# Mutations in a nanobody against a dinitrogenase cofactor biosynthesis protein

The target was a dinitrogenase iron-molybdenum cofactor biosynthesis domain-containing protein from Desulfovibrionaceae.

Target sequence: MKIAVAARKKNNTYMVEPVFGRADLFVLVEENGNDRVVIENPYRDDTEAAGRKVAQWLIQEGVTTVLCGDVGAKTRFYLSEGGIFSGIGYDGTVDEALARFAAS

Starting nanobody, numbered sequentially along the chain: QVQLQESGGGLVQAGGSLRLSCAASGNQDKEFFMGWYRQAPGKEREFVAGIYTDYALYADSVKGRFTISRDNAKNTVYLQMNSLKPEDTAVYYCAAFIYFVGEIYWGQGTQVTVSS

The predicted pose of the binder on its target:
């Protein structure tokens, strides 16, 4: 399982991003649970198809689960076709989102 | 492979308190979710409380009465249960979720019985 959390950095804290294609970055959970990989979103400023481009990019990264505030229906479909489960309705810190995901 | 050992269950009168402990062993990962679930006879297992890093989360039915904490050095979580009610009677299971593996590991359970 490879989890990506759509996020933005606020001071020393990663916060869940409400809009999937506009996230500044994604926090990936690594095999060693102490080291998180942070990857910047190369499409965050695109004016067209940002959600689809991000979805295709995460599929190539081997992501299997995305946590975010919201993901549009068309983009959720692209993620699903690429084998990515979309968890929506997350907010707060990345740690909070991961805790709520584990509990669900 | 993670092994979980619960302790601290028992019989207590309504309004009383108990403290549950769960020690995790066999896990090489240093960050993982740990929590407590409970199952009353004839009911489905339900979430009680969990903790990941410094973030604790609780089921609505136990908020304000139960407190979860963790000793990172011992890989042990504690559930302090105060103001216990008869409806808290259940087998309490410790659980660990390893994010990279994507699997939940269960303890054997400890009985908590709250008499009126």
């Amino acid at each position: 399982m490879k989890i990506a959390v759509a996020a933005r950095k606020k001071n020393n804290t990663y916060m869940v991003e409400p809009v999937f294609g506009r996230a500044d970055l994604f926090v990936l959970v690594e095999e060693n649970g102490n080291d998180r990989v942070v990857i910047e979103n190369p499409y965050r400023d695109d004016t067209e198809a940002a959600g689809r481009k991000v979805a295709q990019w995460l599929i190539q990264e081997g992501v299997t689960t995305v946590l975010c505030g919201d993901v549009g229906a068309k983009t959720r479909f692209y993620l699903s076709e690429g084998g990515i489960f979309s968890g929506i309705g997350y907010d707060g810190t990345v740690d909070e989102a991961l805790a709520r995901f584990a509990a669900s | 492979q993670v092994q979980l050992q619960e302790s601290g269950g028992g019989l207590v009168q309504a309004g009383g308190s108990l403290r549950l402990s769960c020690a995790a062993s066999g896990n090489q990962d240093k960050e993982f979710f740990m929590g407590w679930y409970r199952q009353a006879p004839g009911k489905e297992r339900e979430f009680v409380a969990g903790i990941y890093t410094d973030y604790a989360l609780y089921a609505d039915s136990v908020k304000g009465r139960f407190t979860i904490s963790r000793d990172n050095a011992k890989n042990t979580v504690y559930l302090q249960m105060n103001s216990l009610k008869p409806e808290d009677t259940a087998v309490y299971y410790c659980a660990a979720f390893i994010y990279f593996v994507g699997e939940i590991y269960w303890g054997q359970g400890t009985q908590v019985t709250v008499s009126s």

All structures and binding effects described here were computed, and none was measured in an experiment.

## K30S, E31D and F33L

In the nanobody's CDR1, K30 grazed target N34, E31 rested against it, and F33 covered target A99, A102 and A103. The predicted verdict on K30S, E31D and F33L was a large loss. No reliable pose emerged. Removing the ring from the alanine patch may have hurt, but its effect was not isolated.

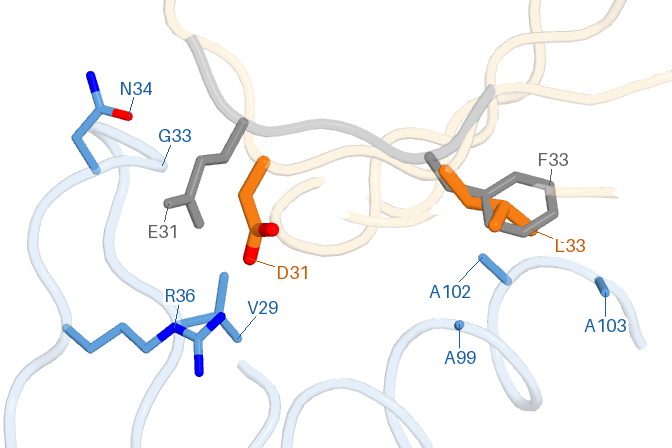
E31D and F33L overlaid on the earlier pose, with old side chains gray, new ones orange, and target residues including N34, A99, A102 and A103 blue. Only one of the repeated predictions is pictured each time, with dashes for its possible hydrogen bonds; the text goes by what most predictions agree on, which may be fewer bonds.

## Y55V

Y55 in CDR2 hydrogen-bonded to target E96 and lay against E96 and A99. Relative to the starting design, Y55V was predicted to favor complex formation, and this mutant became the working design. Valine gave up the hydrogen bond but touched target D95, E96 and A99, suggesting that a compact side chain fitted this helical turn better.

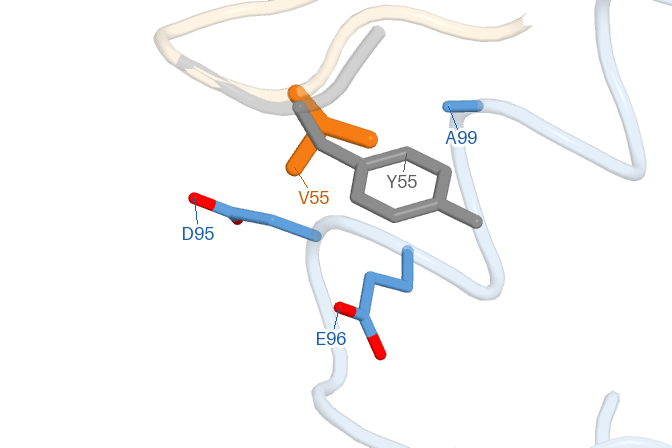
Y55V beside target D95, E96 and A99.

## F97Y, F100N and G102F

In CDR3, F97 contacted target F101 and A102, F100 touched target E31 and formed a backbone hydrogen bond with target M1, and G102 brushed that methionine. With F97Y, F100N and G102F, the modelled complex weakened greatly. The mutant could not be placed confidently, leaving no contacts to explain the loss.

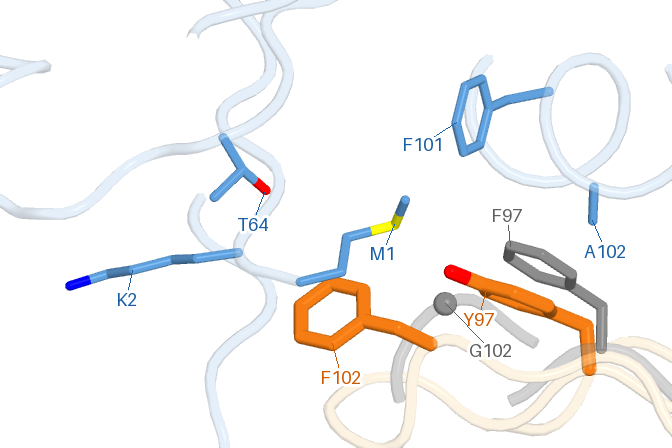
F97Y and G102F overlaid on the earlier pose near target M1, F101 and A102.

## F97Y

F97Y alone added a hydroxyl to the ring lying against target F101 and A102. The computed outcome was a strongly destabilized complex. The nanobody shifted, and Y97 met target D91, G92 and E96, hydrogen-bonding to D91 and the G92 backbone. In this background, the hydroxyl may have been poorly accommodated at the original nonpolar site.

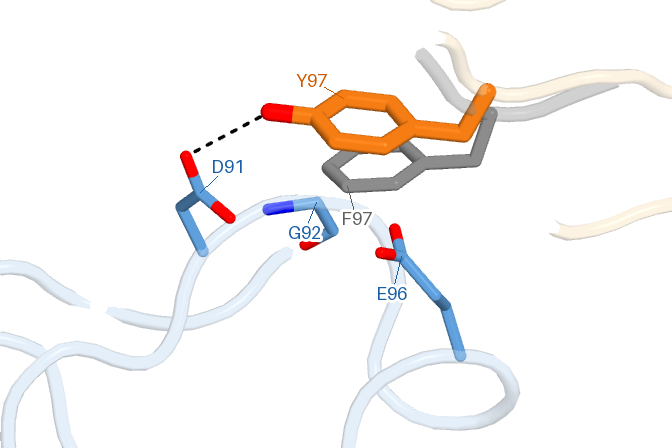
F97Y near target D91, G92 and E96, with the old binder overlaid on the new pose.

## T53R, F97Y and I104R

T53 hydrogen-bonded to target D95, F97 adjoined target F101 and A102, and I104 had no lasting contact. Together, T53R, F97Y and I104R boosted predicted binding, and all three entered the working design.

R104 hydrogen-bonded to the backbone of target A102 and S104, while Y97 stayed against F101 and A102. R53 leaned on target R36 despite their like charges, and an unfavorable approach between nanobody D54 and target D95 disappeared. Since F97Y alone had been harmful, one or both arginines probably compensated, perhaps by securing the end of the target helix, where backbone carbonyls are free to accept hydrogen bonds.

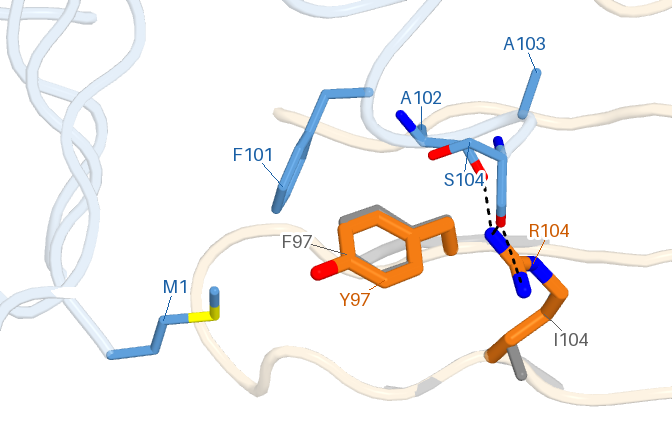
F97Y and I104R beside target F101, A102 and S104.

## Y52W, Y97W and Y99L

Y52 hydrogen-bonded to target R36 and covered D95, L98 and A99. Y97 touched target F101 and A102, and Y99 spanned target I3, V29, L98 and A102. Versus the working design, the mutant carrying Y52W, Y97W and Y99L was predicted to bind far worse. W52 lost target R36 and A99, W97 traded F101 for A103, and L99 no longer reached I3 or V29. Shape apparently mattered more than hydrophobicity alone.

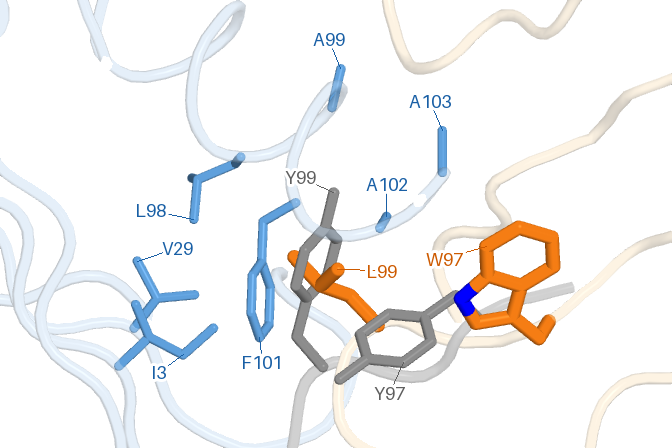
Y99L and Y97W among target I3, V29, L98, F101 and A102.

## D29H, E31W and V55N

D29 touched target N32, nanobody E31 met target V29 and R36, and V55 sat on target D95, E96 and A99. For D29H, E31W and V55N, the computed verdict was a heavy loss. In a shifted pose, neither H29 nor W31 held a contact, and N55 retained only target D95. Loosening both loops may have been responsible.

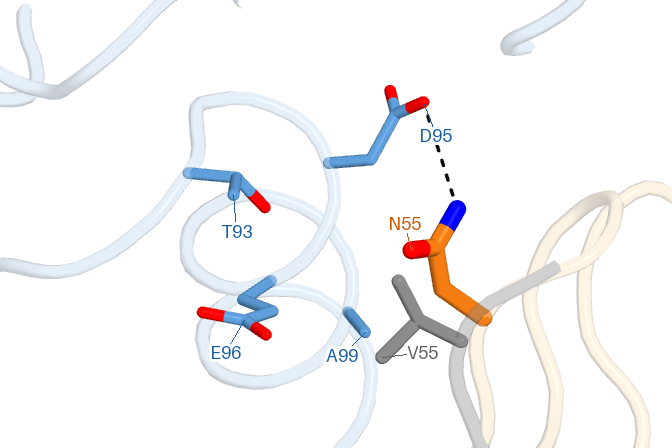
V55N near target D95, E96 and A99.

## G102Y

G102 made only glancing contact with target M1. Relative to the working design, G102Y was predicted to disfavor complex formation. Yet tyrosine touched target M1, I3 and T64 and hydrogen-bonded to T64, T65 and the K2 backbone. These added contacts did not explain the loss; the loop may have needed glycine's conformational freedom.

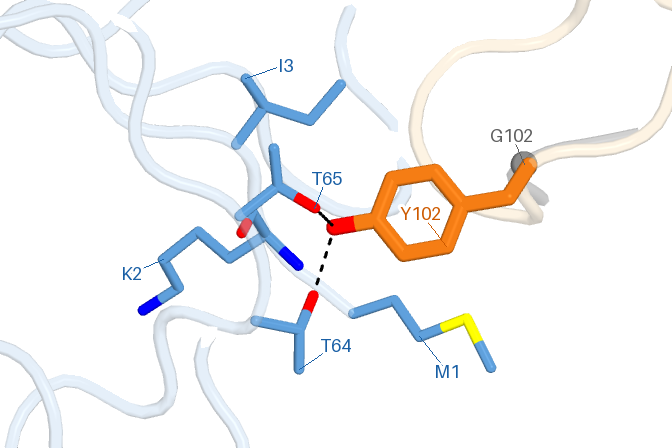
G102Y beside target M1, K2, I3, T64 and T65.

## Y99F

Y99 nestled among target I3, V29, L98 and A102 and hydrogen-bonded to the L98 backbone. After Y99F, the modelled complex stayed about as stable, and the working design kept tyrosine. Phenylalanine preserved the nonpolar contacts without the hydrogen bond, while nanobody K30 gained contact with target N34. The ring thus seemed more important than its hydroxyl.

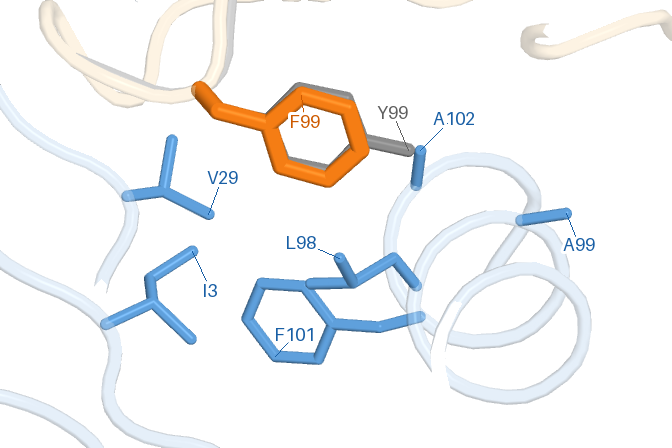
Y99F among target I3, V29, L98 and A102.

## A56I

A56 in CDR2 had no persistent target partner. A56I left predicted stability essentially unchanged and was not retained. Isoleucine also made no lasting contact, which probably explained the tolerance. Elsewhere, R53 gained a salt bridge to target D95, and nanobody E31 left target V29 and R36.

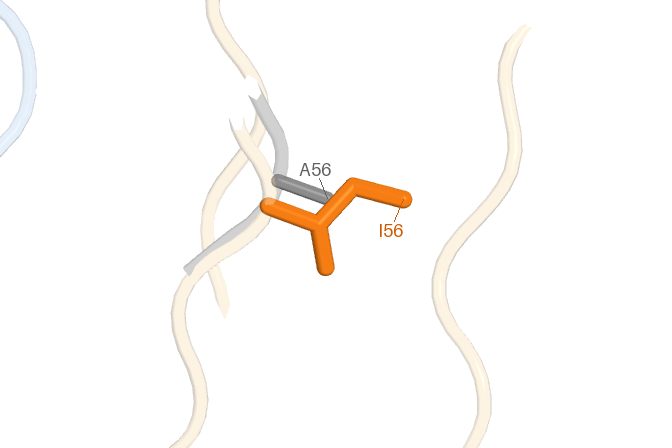
A56I, with no target residue close enough to draw.

## Y52S, Y97K and R104Y

Y52 linked target R36 with the helix, Y97 abutted target F101 and A102, and R104 bonded to the target's terminal backbone. In combination, Y52S, Y97K and R104Y sharply reduced predicted binding. No dependable pose was found, plausibly because two interface rings and the arginine's hydrogen-bond donors vanished together.

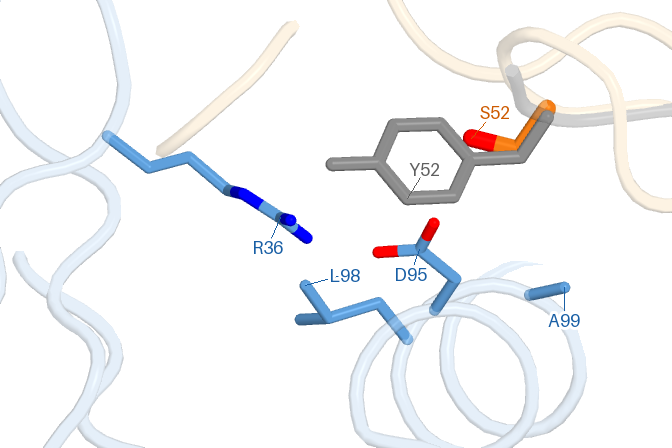
Y52S overlaid on the earlier pose near target R36, D95, L98 and A99.

## Q28S, R53D and Y97M

Q28 skimmed target N32, R53 lay along target R36, and Y97 met target F101 and A102. With Q28S, R53D and Y97M, the nanobody was predicted to bind much worse than the working design. The pose moved: S28 had no steady partner, D53 approached target D95, and M97 kept only target A102. Repulsion between the aspartates and loss of the ring could both have contributed.

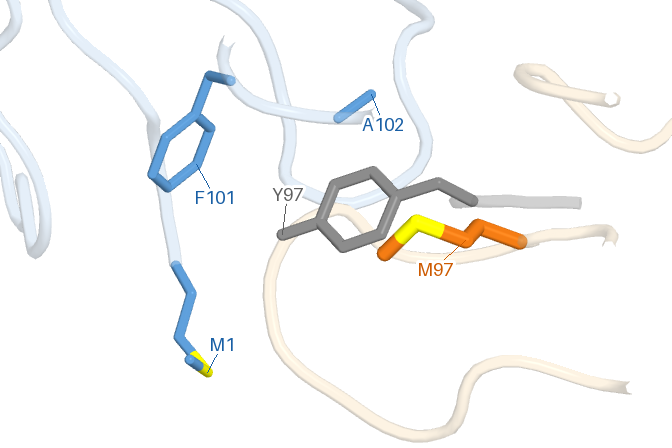
Y97M near target M1, F101 and A102.

## E31N

Nanobody E31 rested against target V29 and R36. The predicted verdict on E31N was neutral, so glutamate stayed. Asparagine hydrogen-bonded to the backbone of target G33, while Y52 and R104 lost their bonds to target R36 and S104, respectively. These changes may have roughly cancelled.

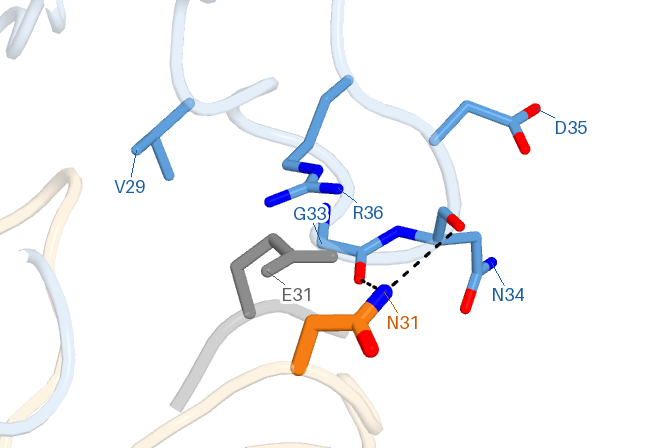
E31N beside target V29, G33 and R36.

## D29S, E31Y and Y52I

D29 contacted target N32, nanobody E31 touched target V29 and R36, and Y52 engaged target R36, D95, L98 and A99. In the model, D29S, E31Y and Y52I strongly disfavored complex formation relative to the working design. No convincing pose remained. Loss of the Y52 ring was a plausible cause, though inseparable from the CDR1 mutations.

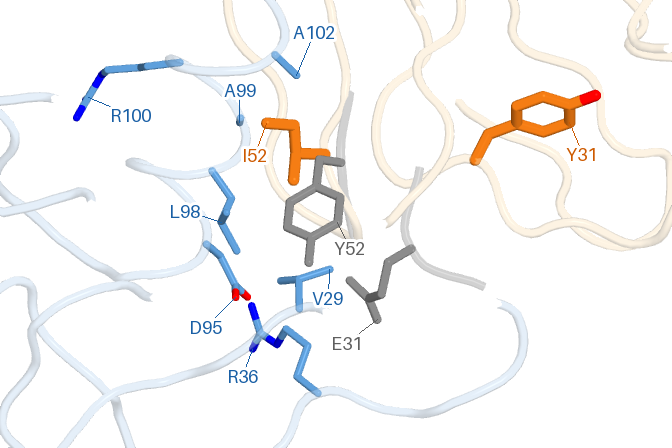
Y52I and E31Y overlaid on the earlier pose near target V29, R36, D95 and L98.

## E31Q

E31Q removed the charge but kept the length of the side chain adjoining target V29 and R36. The computed complex held about as well as before, and the mutation was not adopted. Glutamine touched target G33, R53 formed a salt bridge with target D95, and Y52 lost its bond to target R36. The charge at nanobody position 31 again appeared dispensable.

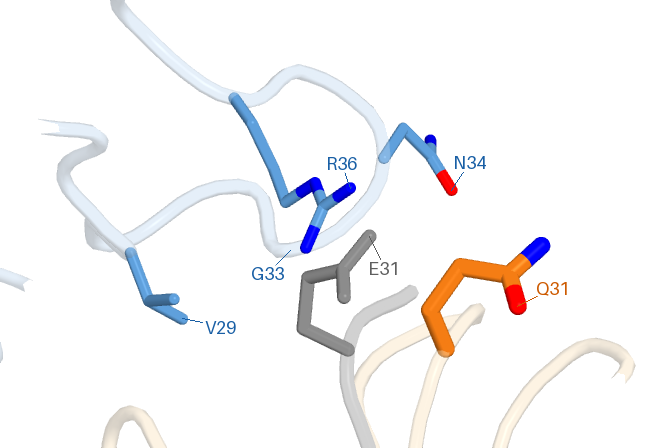
E31Q beside target V29, G33 and R36.

## Y97R

Y97 pressed against target F101 and A102. The predicted outcome of Y97R was a less stable complex. Arginine touched target A102 and hydrogen-bonded to its backbone but lost F101, and the pose shifted, parting nanobody F33 from target A99. New polar interactions apparently could not replace the aromatic contact.

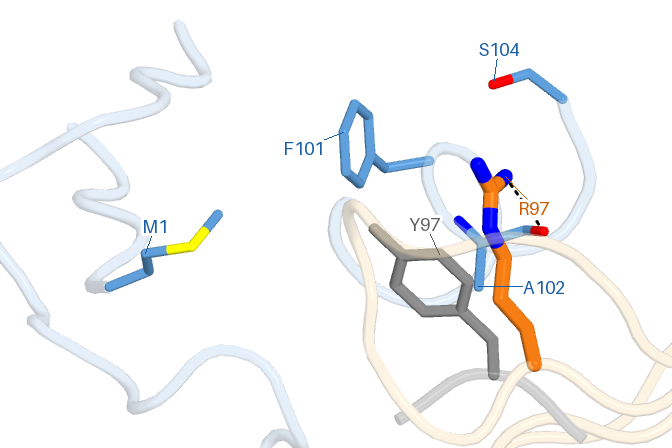
Y97R near target F101, A102 and S104.

## D29T, V55Y and Y97L

D29 met target N32, V55 covered target D95, E96 and A99, and Y97 bordered target F101 and A102. Together, D29T, V55Y and Y97L greatly reduced computed binding. In the altered pose, T29 lacked a steady contact, Y55 missed target D95, and L97 missed target F101. Reversing Y55V and removing the ring at position 97 probably both contributed.

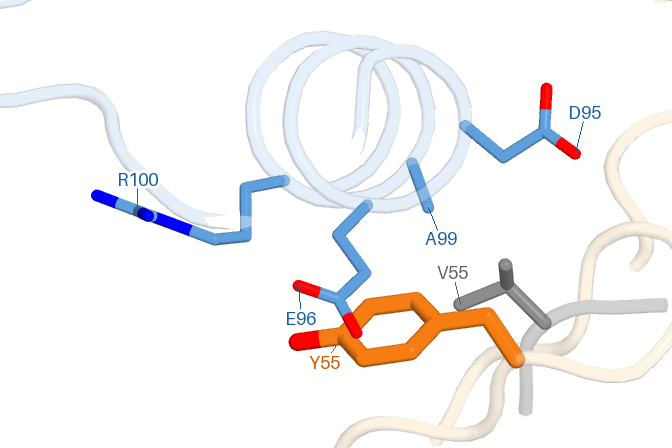
V55Y beside target D95, E96, A99 and R100.

## R53Y

R53 lay against the similarly charged target R36. Versus the working design, the R53Y mutant was predicted to bind worse. Tyrosine only grazed target R36 and D95, and neighboring Y52 lost its hydrogen bond to R36. Those losses may have outweighed any relief of charge repulsion.

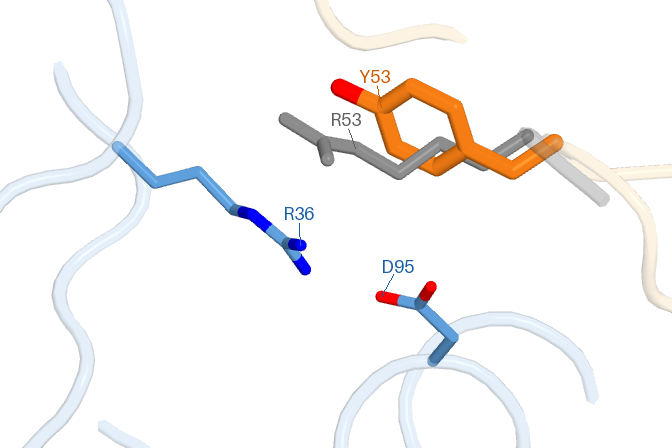
R53Y near target R36 and D95.

## The final design and the target's preferences

The best design carried T53R, Y55V, F97Y and I104R. Its interface was modelled with confidence, and it was predicted to bind far better than the starting nanobody.

Final sequence: QVQLQESGGGLVQAGGSLRLSCAASGNQDKEFFMGWYRQAPGKEREFVAGIYRDVALYADSVKGRFTISRDNAKNTVYLQMNSLKPEDTAVYYCAAYIYFVGERYWGQGTQVTVSS

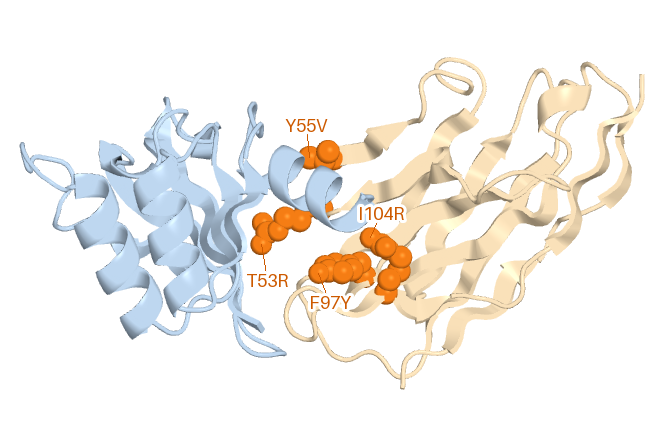
The final complex, with the target pale blue, the nanobody pale orange and the mutated side chains as orange spheres.

The predictions favored aromatic coverage of the target's C-terminal helix and adjoining strands. Nanobody F33 covered the helix alanines, Y52 bridged the helix and target R36, Y97 met target F101, and either tyrosine or phenylalanine at position 99 reached target I3 and V29. Positions 33 and 52 were changed only in combined mutants, so their requirements were less certain.

Around this core, the predictions favored compact valine at nanobody position 55, glycine at 102, and arginines at 53 and 104. Tyrosine at 97 was accommodated with those arginines present but not on its own. Position 31 tolerated amides, and position 56 tolerated isoleucine. On the computed evidence, the changes to avoid were tyrosine at 53, 55 or 102, replacements at 97 that abandoned target F101, and combinations that stripped rings from the helix.